A minibinder against an acylglycerol kinase family protein

The surface this binder covers is a largely hydrophobic patch, made of an exposed strand edge and the helices on either side. It belongs to an acylglycerol kinase family protein from Lactobacillales, and the sequence used may be just one domain. Nothing here is measured at the bench: structures and binding effects alike are computed.

Target sequence: MKKALLVVNPSSGGEQAQEYEKLAHQKLTTMFDEVVVLHTKKSGDAKNFTREAAVDRYHSVFVMGGDGTVNEGINGIAEQAHRPNFGFIPLGTVND

Starting binder, 88 residues: EEFEFDEEFFKDEDFKGFDIEVRNDRVVLQKKTGPELNAEVFFAGEIVIFRFRLSPEPSPEDIPNFIRSLKRSFTSKKVAKIFRLPER

At the outset, the binder's fourth strand pairs with the target's edge, Phe50 and Phe52 making backbone hydrogen bonds to target Phe88 and Phe86. On one side, binder Phe42, Ala44, Ile47 and Ile49 cover the target helix running from Tyr20 to Met31. On the other, the binder's first helix lies against target Ile74. All substitutions are in the binder, and each variant is compared with the template, the best design so far.

1. Do p.Phe52Trp and p.Ser76Asn leave predicted binding better or worse than in the starting template? Result: worse. The variant cannot be placed on the target with confidence, so its contacts are unknown. Phe52 sits in the paired strand against target Phe86 and Phe88, where tryptophan may be too bulky. Ser76 only grazes the target, but its share cannot be separated.

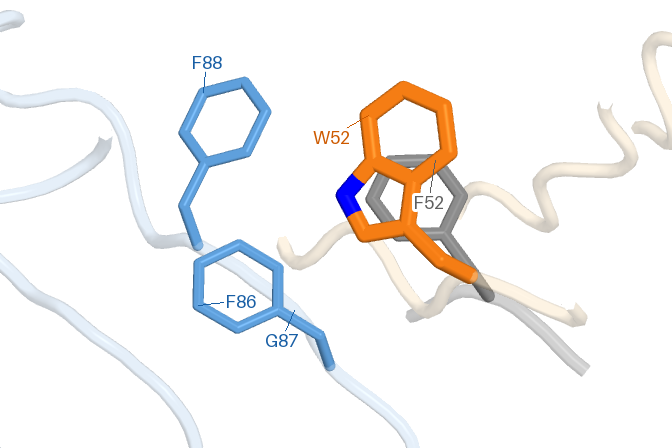
The p.Phe52Trp site beside target Phe86 and Phe88, with the old side chain gray, the new one orange and target residues blue. Only one of the repeated predictions is pictured each time, with dashes for its possible hydrogen bonds; some don't hold up in repeat predictions, and the text doesn't count them.

2. What consequence do p.Arg51Leu and p.Pro58Met have for modelled binding? Result: it becomes stronger, and this variant becomes the template. Leu51, in the fourth strand, keeps arginine's contact with target Phe62 and adds Asn85. An uncharged, greasy side chain plausibly suits that aromatic neighbor. Met58 retains proline's backbone hydrogen bond to target Arg83, although binder Glu57 loses its salt bridge there. Neither substitution is tested alone.

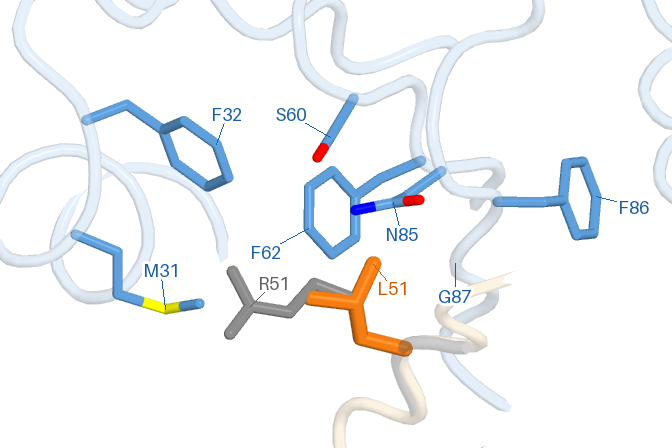
The p.Arg51Leu site with target Met31, Phe62 and Asn85.

3. Claim: p.Phe42Asn with p.Phe43Tyr gives a better predicted binder than the template. Agree or disagree? Result: disagree; it is worse. Phe42, in the third strand, covers target Lys27 and Met31, while the small, polar asparagine reaches only Met31. Position 43 just brushes Lys27 with either ring, so lost hydrophobic cover at 42 is the likelier cause.

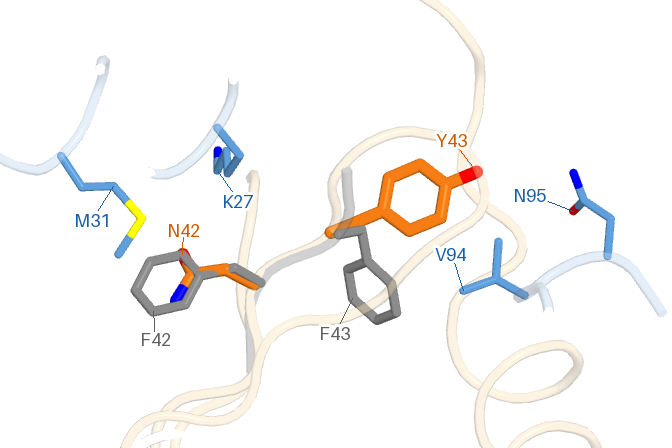
The p.Phe42Asn and p.Phe43Tyr sites with target Lys27 and Met31.

4. Claim: the template and a variant with p.Phe52Met, p.Pro64Lys and p.Ile67Val are predicted to bind about equally. True or false? Result: false; the variant is better and becomes the template. Flexible Met52 preserves phenylalanine's strand pairing and contacts. In the first helix, Lys64 keeps target Ile74, gives up Ala78, and gains Asn71 and a hydrogen bond to Asn75. Val67 trades target Ile74 and Phe86 for Phe88, which binder Leu70 now also touches. The helix may be better seated, but the credit belongs to the set.

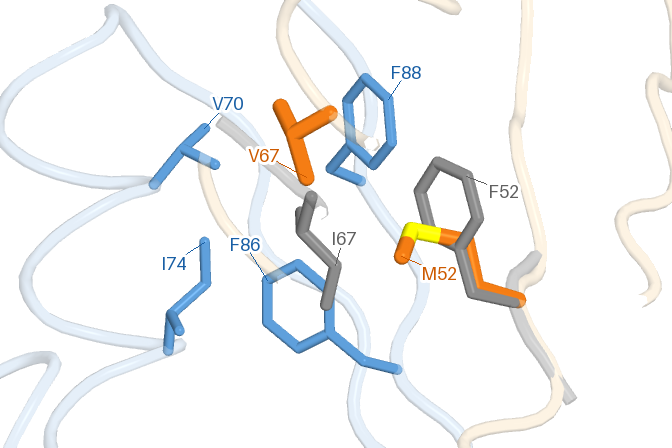
The p.Phe52Met and p.Ile67Val sites with target Ile74, Phe86 and Phe88.

5. How is computed binding affected by p.Ile47Phe and p.Val67Phe? Result: negatively. Ile47, in the fourth strand, nestles among target Tyr20, Leu23, Ala24 and Ile89, and phenylalanine loses Tyr20. Phe67 adds target Val70 and Ile74, but binder Phe42 leaves target Lys27 and binder Lys71 leaves target Phe88. The larger rings may be pushing their neighbors away.

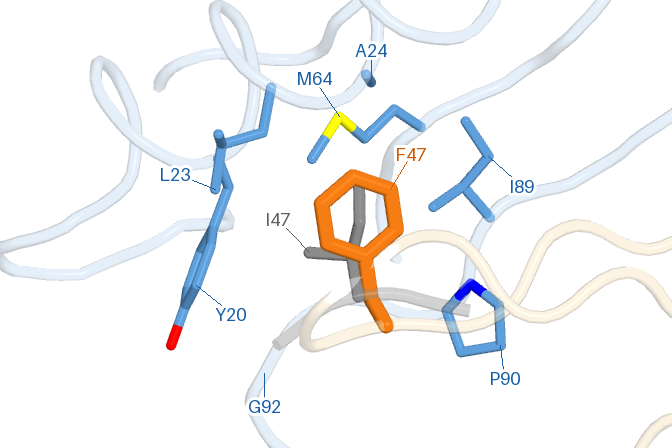
The p.Ile47Phe site with target Tyr20, Leu23, Ala24 and Ile89.

6. May I ask whether p.Glu46Lys and p.Val67Asn are good or bad news for predicted binding? Result: bad news. In its loop, Lys46 exchanges glutamate's contact with target Tyr20 for a salt bridge to Glu19. Asn67 touches target Ile74 as well as Phe88, but burying an amide among nonpolar groups may cost more than an exposed salt bridge repays.

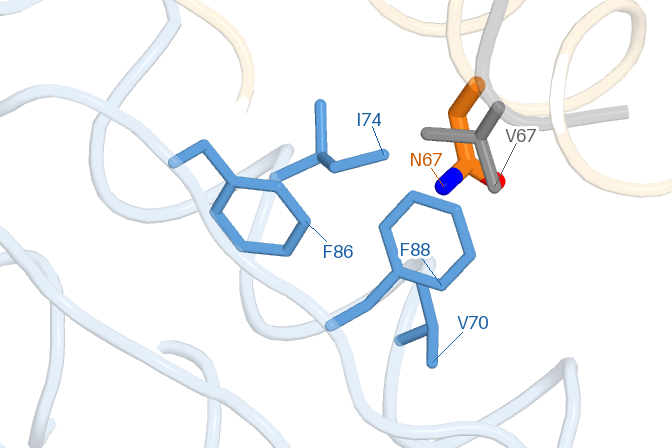
The p.Val67Asn site with target Val70, Ile74 and Phe88.

7. Do p.Ala44Val and p.Leu54Val leave modelled binding better or worse? Result: better, and this variant is the next template. Val44, in the third strand, adds target Leu23 to alanine's contact with Lys27, and binder Ile49 gains target Ala24. In the loop after the fourth strand, Val54 keeps target Phe86 and adds Arg83. Small, branched hydrophobic groups seem to fit both places, though their contributions are not separated.

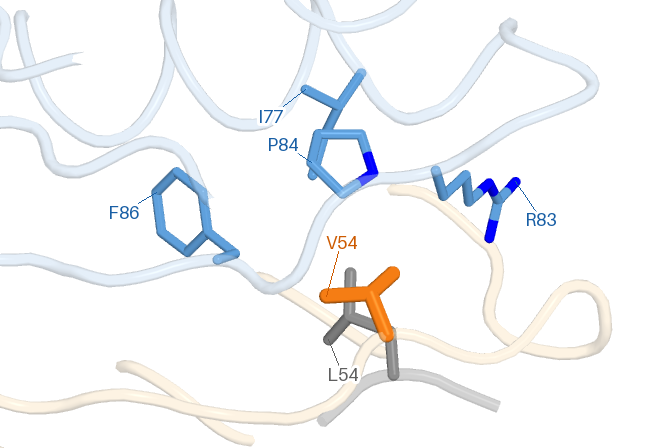
The p.Leu54Val site with target Arg83 and Phe86.

8. What do p.Ile63Phe and p.Val67Ile do to predicted binding? Result: it becomes much weaker. Phe63 abandons target Ile74 for Ile77, Ala78 and Arg83, while Ile67 moves from target Phe88 to Ile74 and Phe86. Binder Lys64 loses both target Asn71 and its hydrogen bond to Asn75. Together, the larger side chains appear to unseat the first helix.

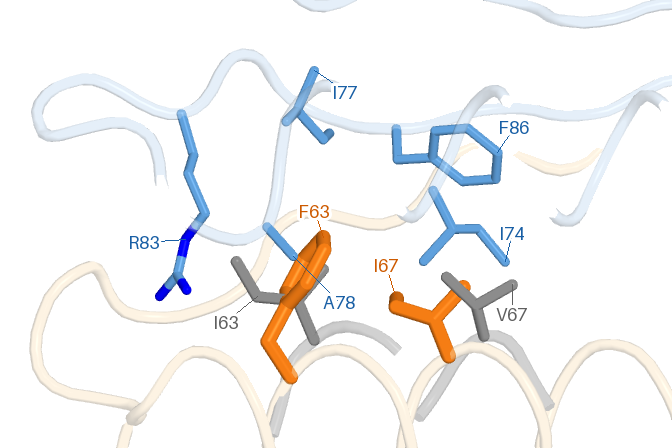
The p.Ile63Phe and p.Val67Ile sites with target Ile74, Ala78, Arg83 and Phe86, the old binder overlaid on the new pose.

9. Claim: p.Phe50Asp with p.Lys64Ile improves computed binding. Agree or disagree? Result: disagree; it weakens it. Asp50 keeps the backbone bond to target Phe88 but loses Pro90, and puts a charge where rings lay together. Ile64 keeps target Ile74 but loses Asn71 and cannot hydrogen-bond to Asn75. Either change could be responsible.

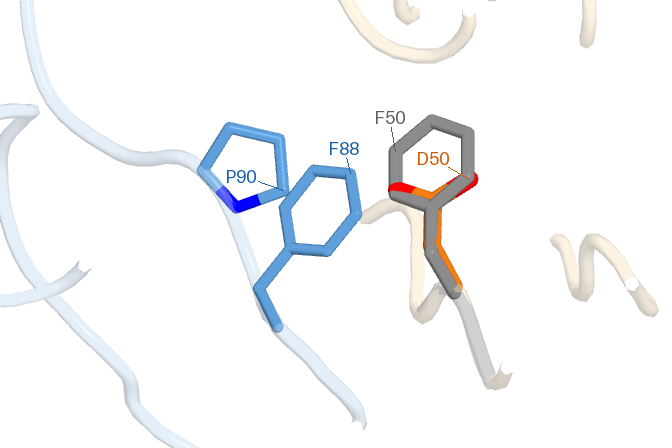
The p.Phe50Asp site with target Phe88 and Pro90.

10. Claim: p.Asp25Ser, p.Pro56Trp and p.Val67Ile leave predicted binding about equal to the template's. True or false? Result: false; it is far worse. Serine removes the salt bridge from the binder's Asp25 loop to target Lys27. Trp56, like proline, only skims target Arg83. Ile67 adds target Ile74 and Phe86, while binder Lys64 loses target Asn71. The missing charge pair is one plausible cost among several.

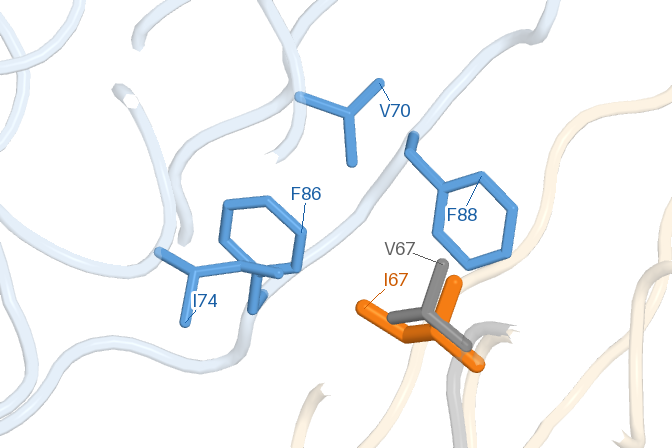
The p.Val67Ile site with target Ile74, Phe86 and Phe88.

11. How does modelled binding respond to p.Pro56Gly and p.Val67Ile? Result: negatively. Position 56 still hardly meets target Arg83, although glycine may loosen the loop. Ile67 again adds target Ile74 and Phe86, and binder Lys64 again loses target Asn71. The repetition suggests that even one extra carbon crowds this helix, though isoleucine is never restored alone.

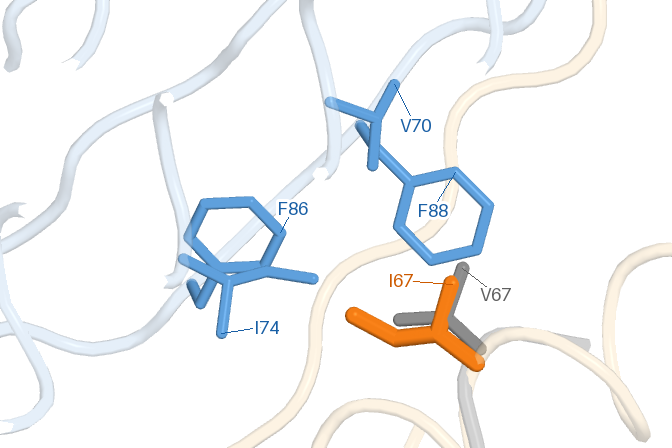
The p.Val67Ile site with target Val70, Ile74, Phe86 and Phe88.

12. Would you call p.Glu13Pro, p.Thr33Lys and p.Ser76Leu good or bad news for predicted binding? Result: neither, and the template stays. Loop positions 13 and 33 have no lasting target contact before or after. In the second helix, Leu76 loses only serine's glancing touch on target Val94 and Asp96, so little changes at the interface.

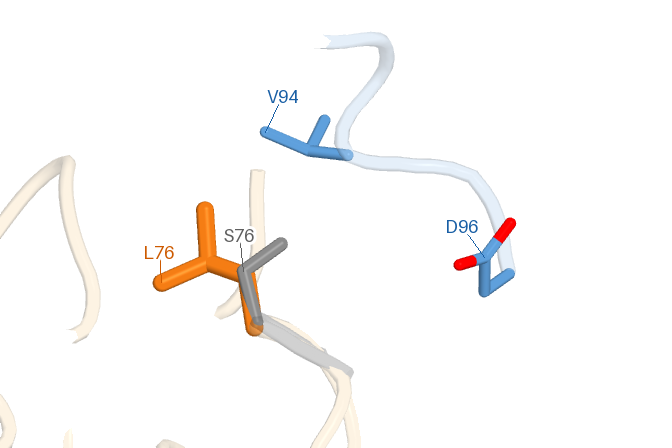
The p.Ser76Leu site with target Val94 and Asp96.

13. Is computed binding better or worse with p.Gly45Ala and p.Arg53Tyr? Result: worse. Both loop residues turn faint contacts into firmer ones, Ala45 with target Leu23 and Tyr53 with target Asn85. Binder Val54 gains a backbone hydrogen bond to Asn85, while Leu51 loses that residue and Lys64 loses target Asn71. The contacts do not clearly explain the outcome; perhaps the turn needs glycine's backbone freedom.

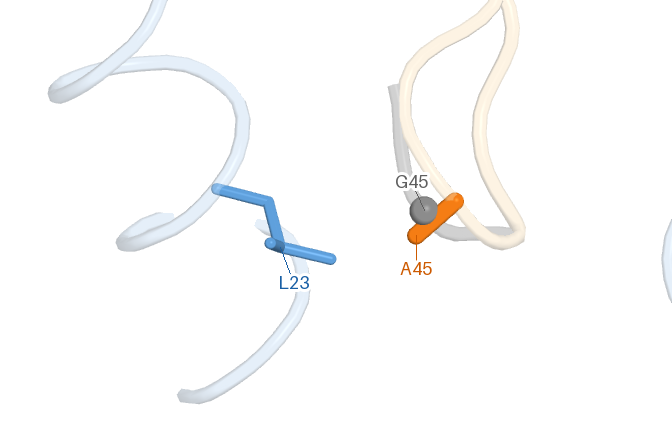
The p.Gly45Ala site with target Leu23.

14. What follows for predicted binding from p.Ile47Trp and p.Val67Phe? Result: it becomes much weaker. Trp47 keeps isoleucine's partners, and Phe67 adds target Val70. However, binder Asp25 and Phe42 both lose target Lys27, and Ile49 loses target Ala24. Variant 5 also carries Phe67 and suffers less, which suggests that the bulkier tryptophan pries the binder's sheet off the target helix.

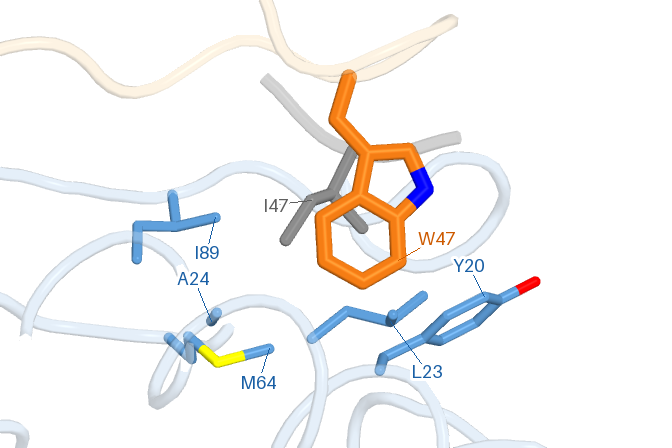
The p.Ile47Trp site with target Tyr20, Leu23, Ala24 and Ile89.

15. Claim: p.Glu46Lys with p.Phe50Trp makes a better modelled binder. Agree or disagree? Result: disagree; it makes a worse one. Lys46 rests on target Tyr20, which glutamate only brushes in this template, and forms no salt bridge this time. Trp50 keeps the strand pairing and target Phe88 but loses Pro90. Its shape may fit less well, although Lys46, also present in variant 6, could share the blame.

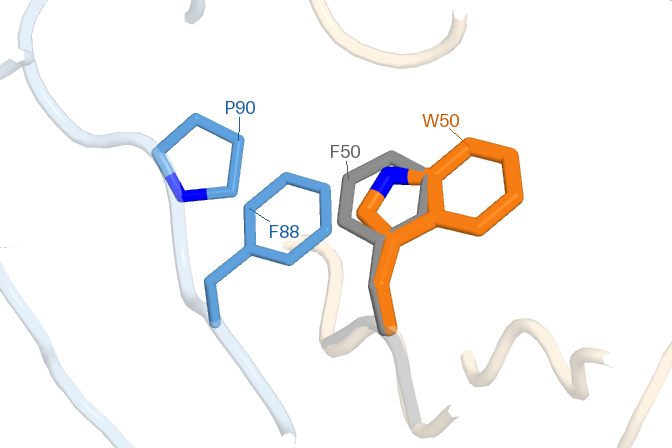
The p.Phe50Trp site with target Phe88 and Pro90.

16. Claim: with p.Ile49Trp and p.Met58Gln, predicted binding stays about the same. True or false? Result: false; it is far worse. Gln58 keeps the backbone bond to target Arg83. Ile49 sits among target Ala24, Lys27, Phe62 and Ile89, and tryptophan reaches Leu28 too. But binder Phe42 loses target Lys27 and Met31, and Asp25 loses its salt bridge, as though the large ring acts as a wedge.

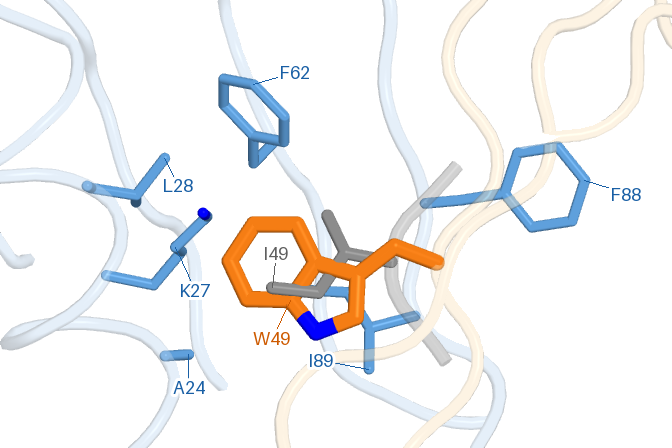
The p.Ile49Trp site with target Ala24, Lys27, Leu28, Phe62 and Ile89.

17. How is computed binding affected by p.Met58Gln and p.Lys64Gln? Result: hardly at all, and the template stays. Position 58 holds target Arg83 through its backbone, so this tolerance makes sense and points to Trp49 as the trouble in variant 16. Gln64 keeps target Asn71 and Ile74 without the hydrogen bond to Asn75, which therefore looks dispensable.

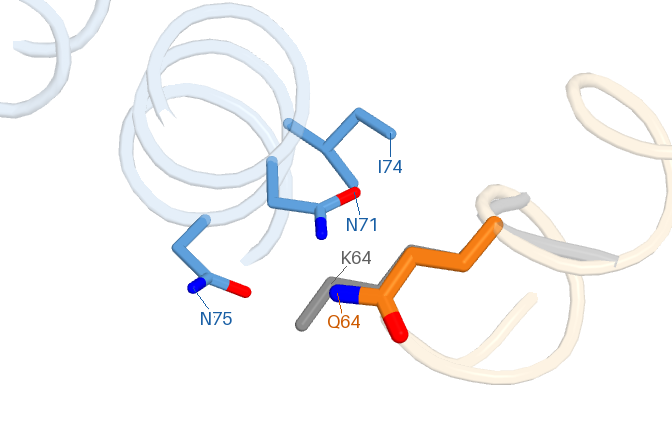
The p.Lys64Gln site with target Asn71, Ile74 and Asn75.

18. Might I ask what news p.Phe50Leu and p.Ile63Val bring for predicted binding? Result: very bad news. Leu50 retains phenylalanine's partners, though without an aromatic face. The shorter Val63 loses target Ile74 and merely grazes Arg83. Binder Lys71 takes up target Val70 and Asn71, while Lys64 loses Asn71. As in variant 8, the helix seems to shift when position 63 lets go of Ile74, but Leu50 may contribute.

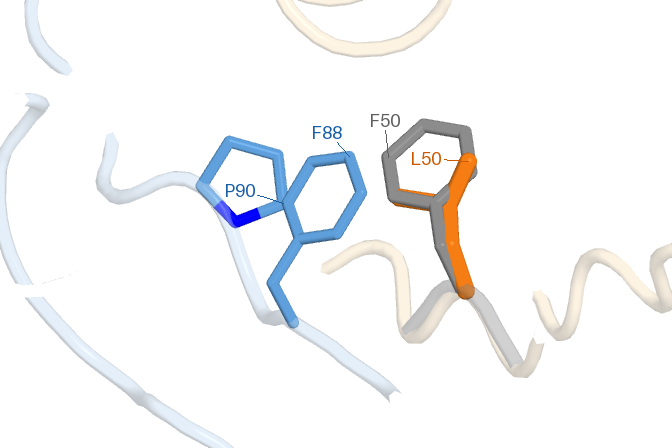
The p.Phe50Leu site with target Phe88 and Pro90.

19. Do p.Gly45Ile, p.Phe50Tyr and p.Ile63Leu leave modelled binding better or worse? Result: far worse. No reliable arrangement of the complex emerges, so contacts cannot tell us why. The substitutions alter the glycine turn beside target Leu23, the ring against target Phe88 and Pro90, and the side chain on target Ile74. Any of them could matter.

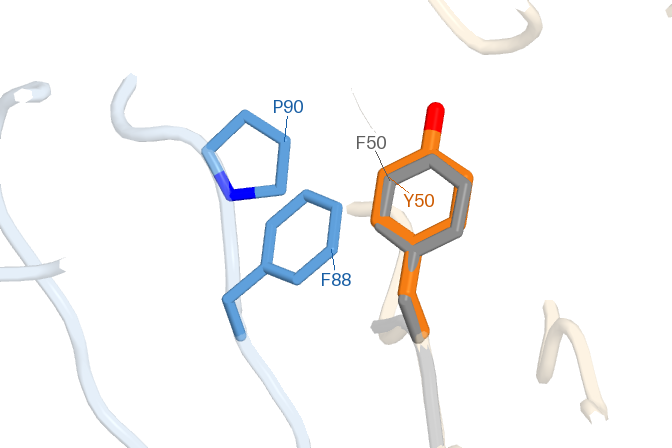
The p.Phe50Tyr site with target Phe88 and Pro90.

The best design overall is variant 7, which carries p.Ala44Val, p.Arg51Leu, p.Phe52Met, p.Leu54Val, p.Pro58Met, p.Pro64Lys and p.Ile67Val. It is predicted to bind far better than the starting design, and its interface is modelled with confidence.

Final binder: EEFEFDEEFFKDEDFKGFDIEVRNDRVVLQKKTGPELNAEVFFVGEIVIFLMRVSPEMSPEDIKNFVRSLKRSFTSKKVAKIFRLPER

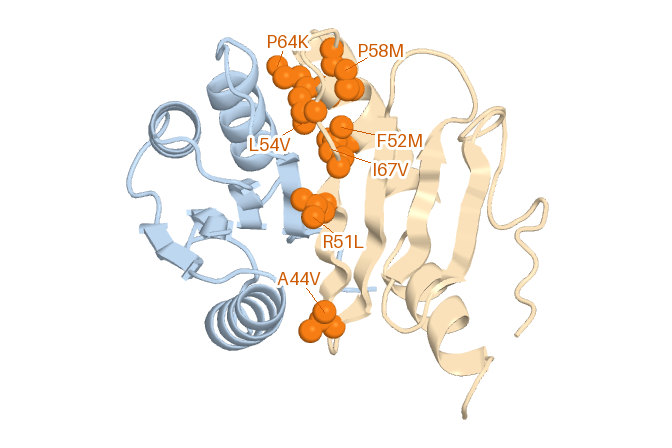
The whole final complex, with the target pale blue, the binder pale orange and side chains that differ from the start as orange spheres.

So what does this target want? Substitutions always come in groups, so preferences at single positions are inferences. At the center, the predictions favor a binder strand paired with target Phe86 and Phe88, carrying phenylalanine at 50, leucine at 51 and methionine at 52. In the following loop, Val54 lies against target Phe86 and Arg83, and the backbones of Ser55 and Met58 hold Arg83.

Against the target helix bearing Leu23 and Lys27, they favor an aromatic ring at binder position 42, compact branched side chains in Val44, Ile47 and Ile49, a glycine at 45, and Asp25 to pair with the lysine. On the other flank, they favor Ile63 on target Ile74, small hydrophobic Val67 with Leu70 on target Phe88, and a long polar residue, lysine or glutamine, at 64. Binder Lys71 adds a salt bridge to target Asp67.

The predictions argue against large rings at 47, 49, 63 and 67, tryptophan at 50 or 52, small polar groups at 42, 50 or 67, and shortening Ile63. A side chain that touches more of the target is often no gain here, especially when its neighbors lose their own contacts.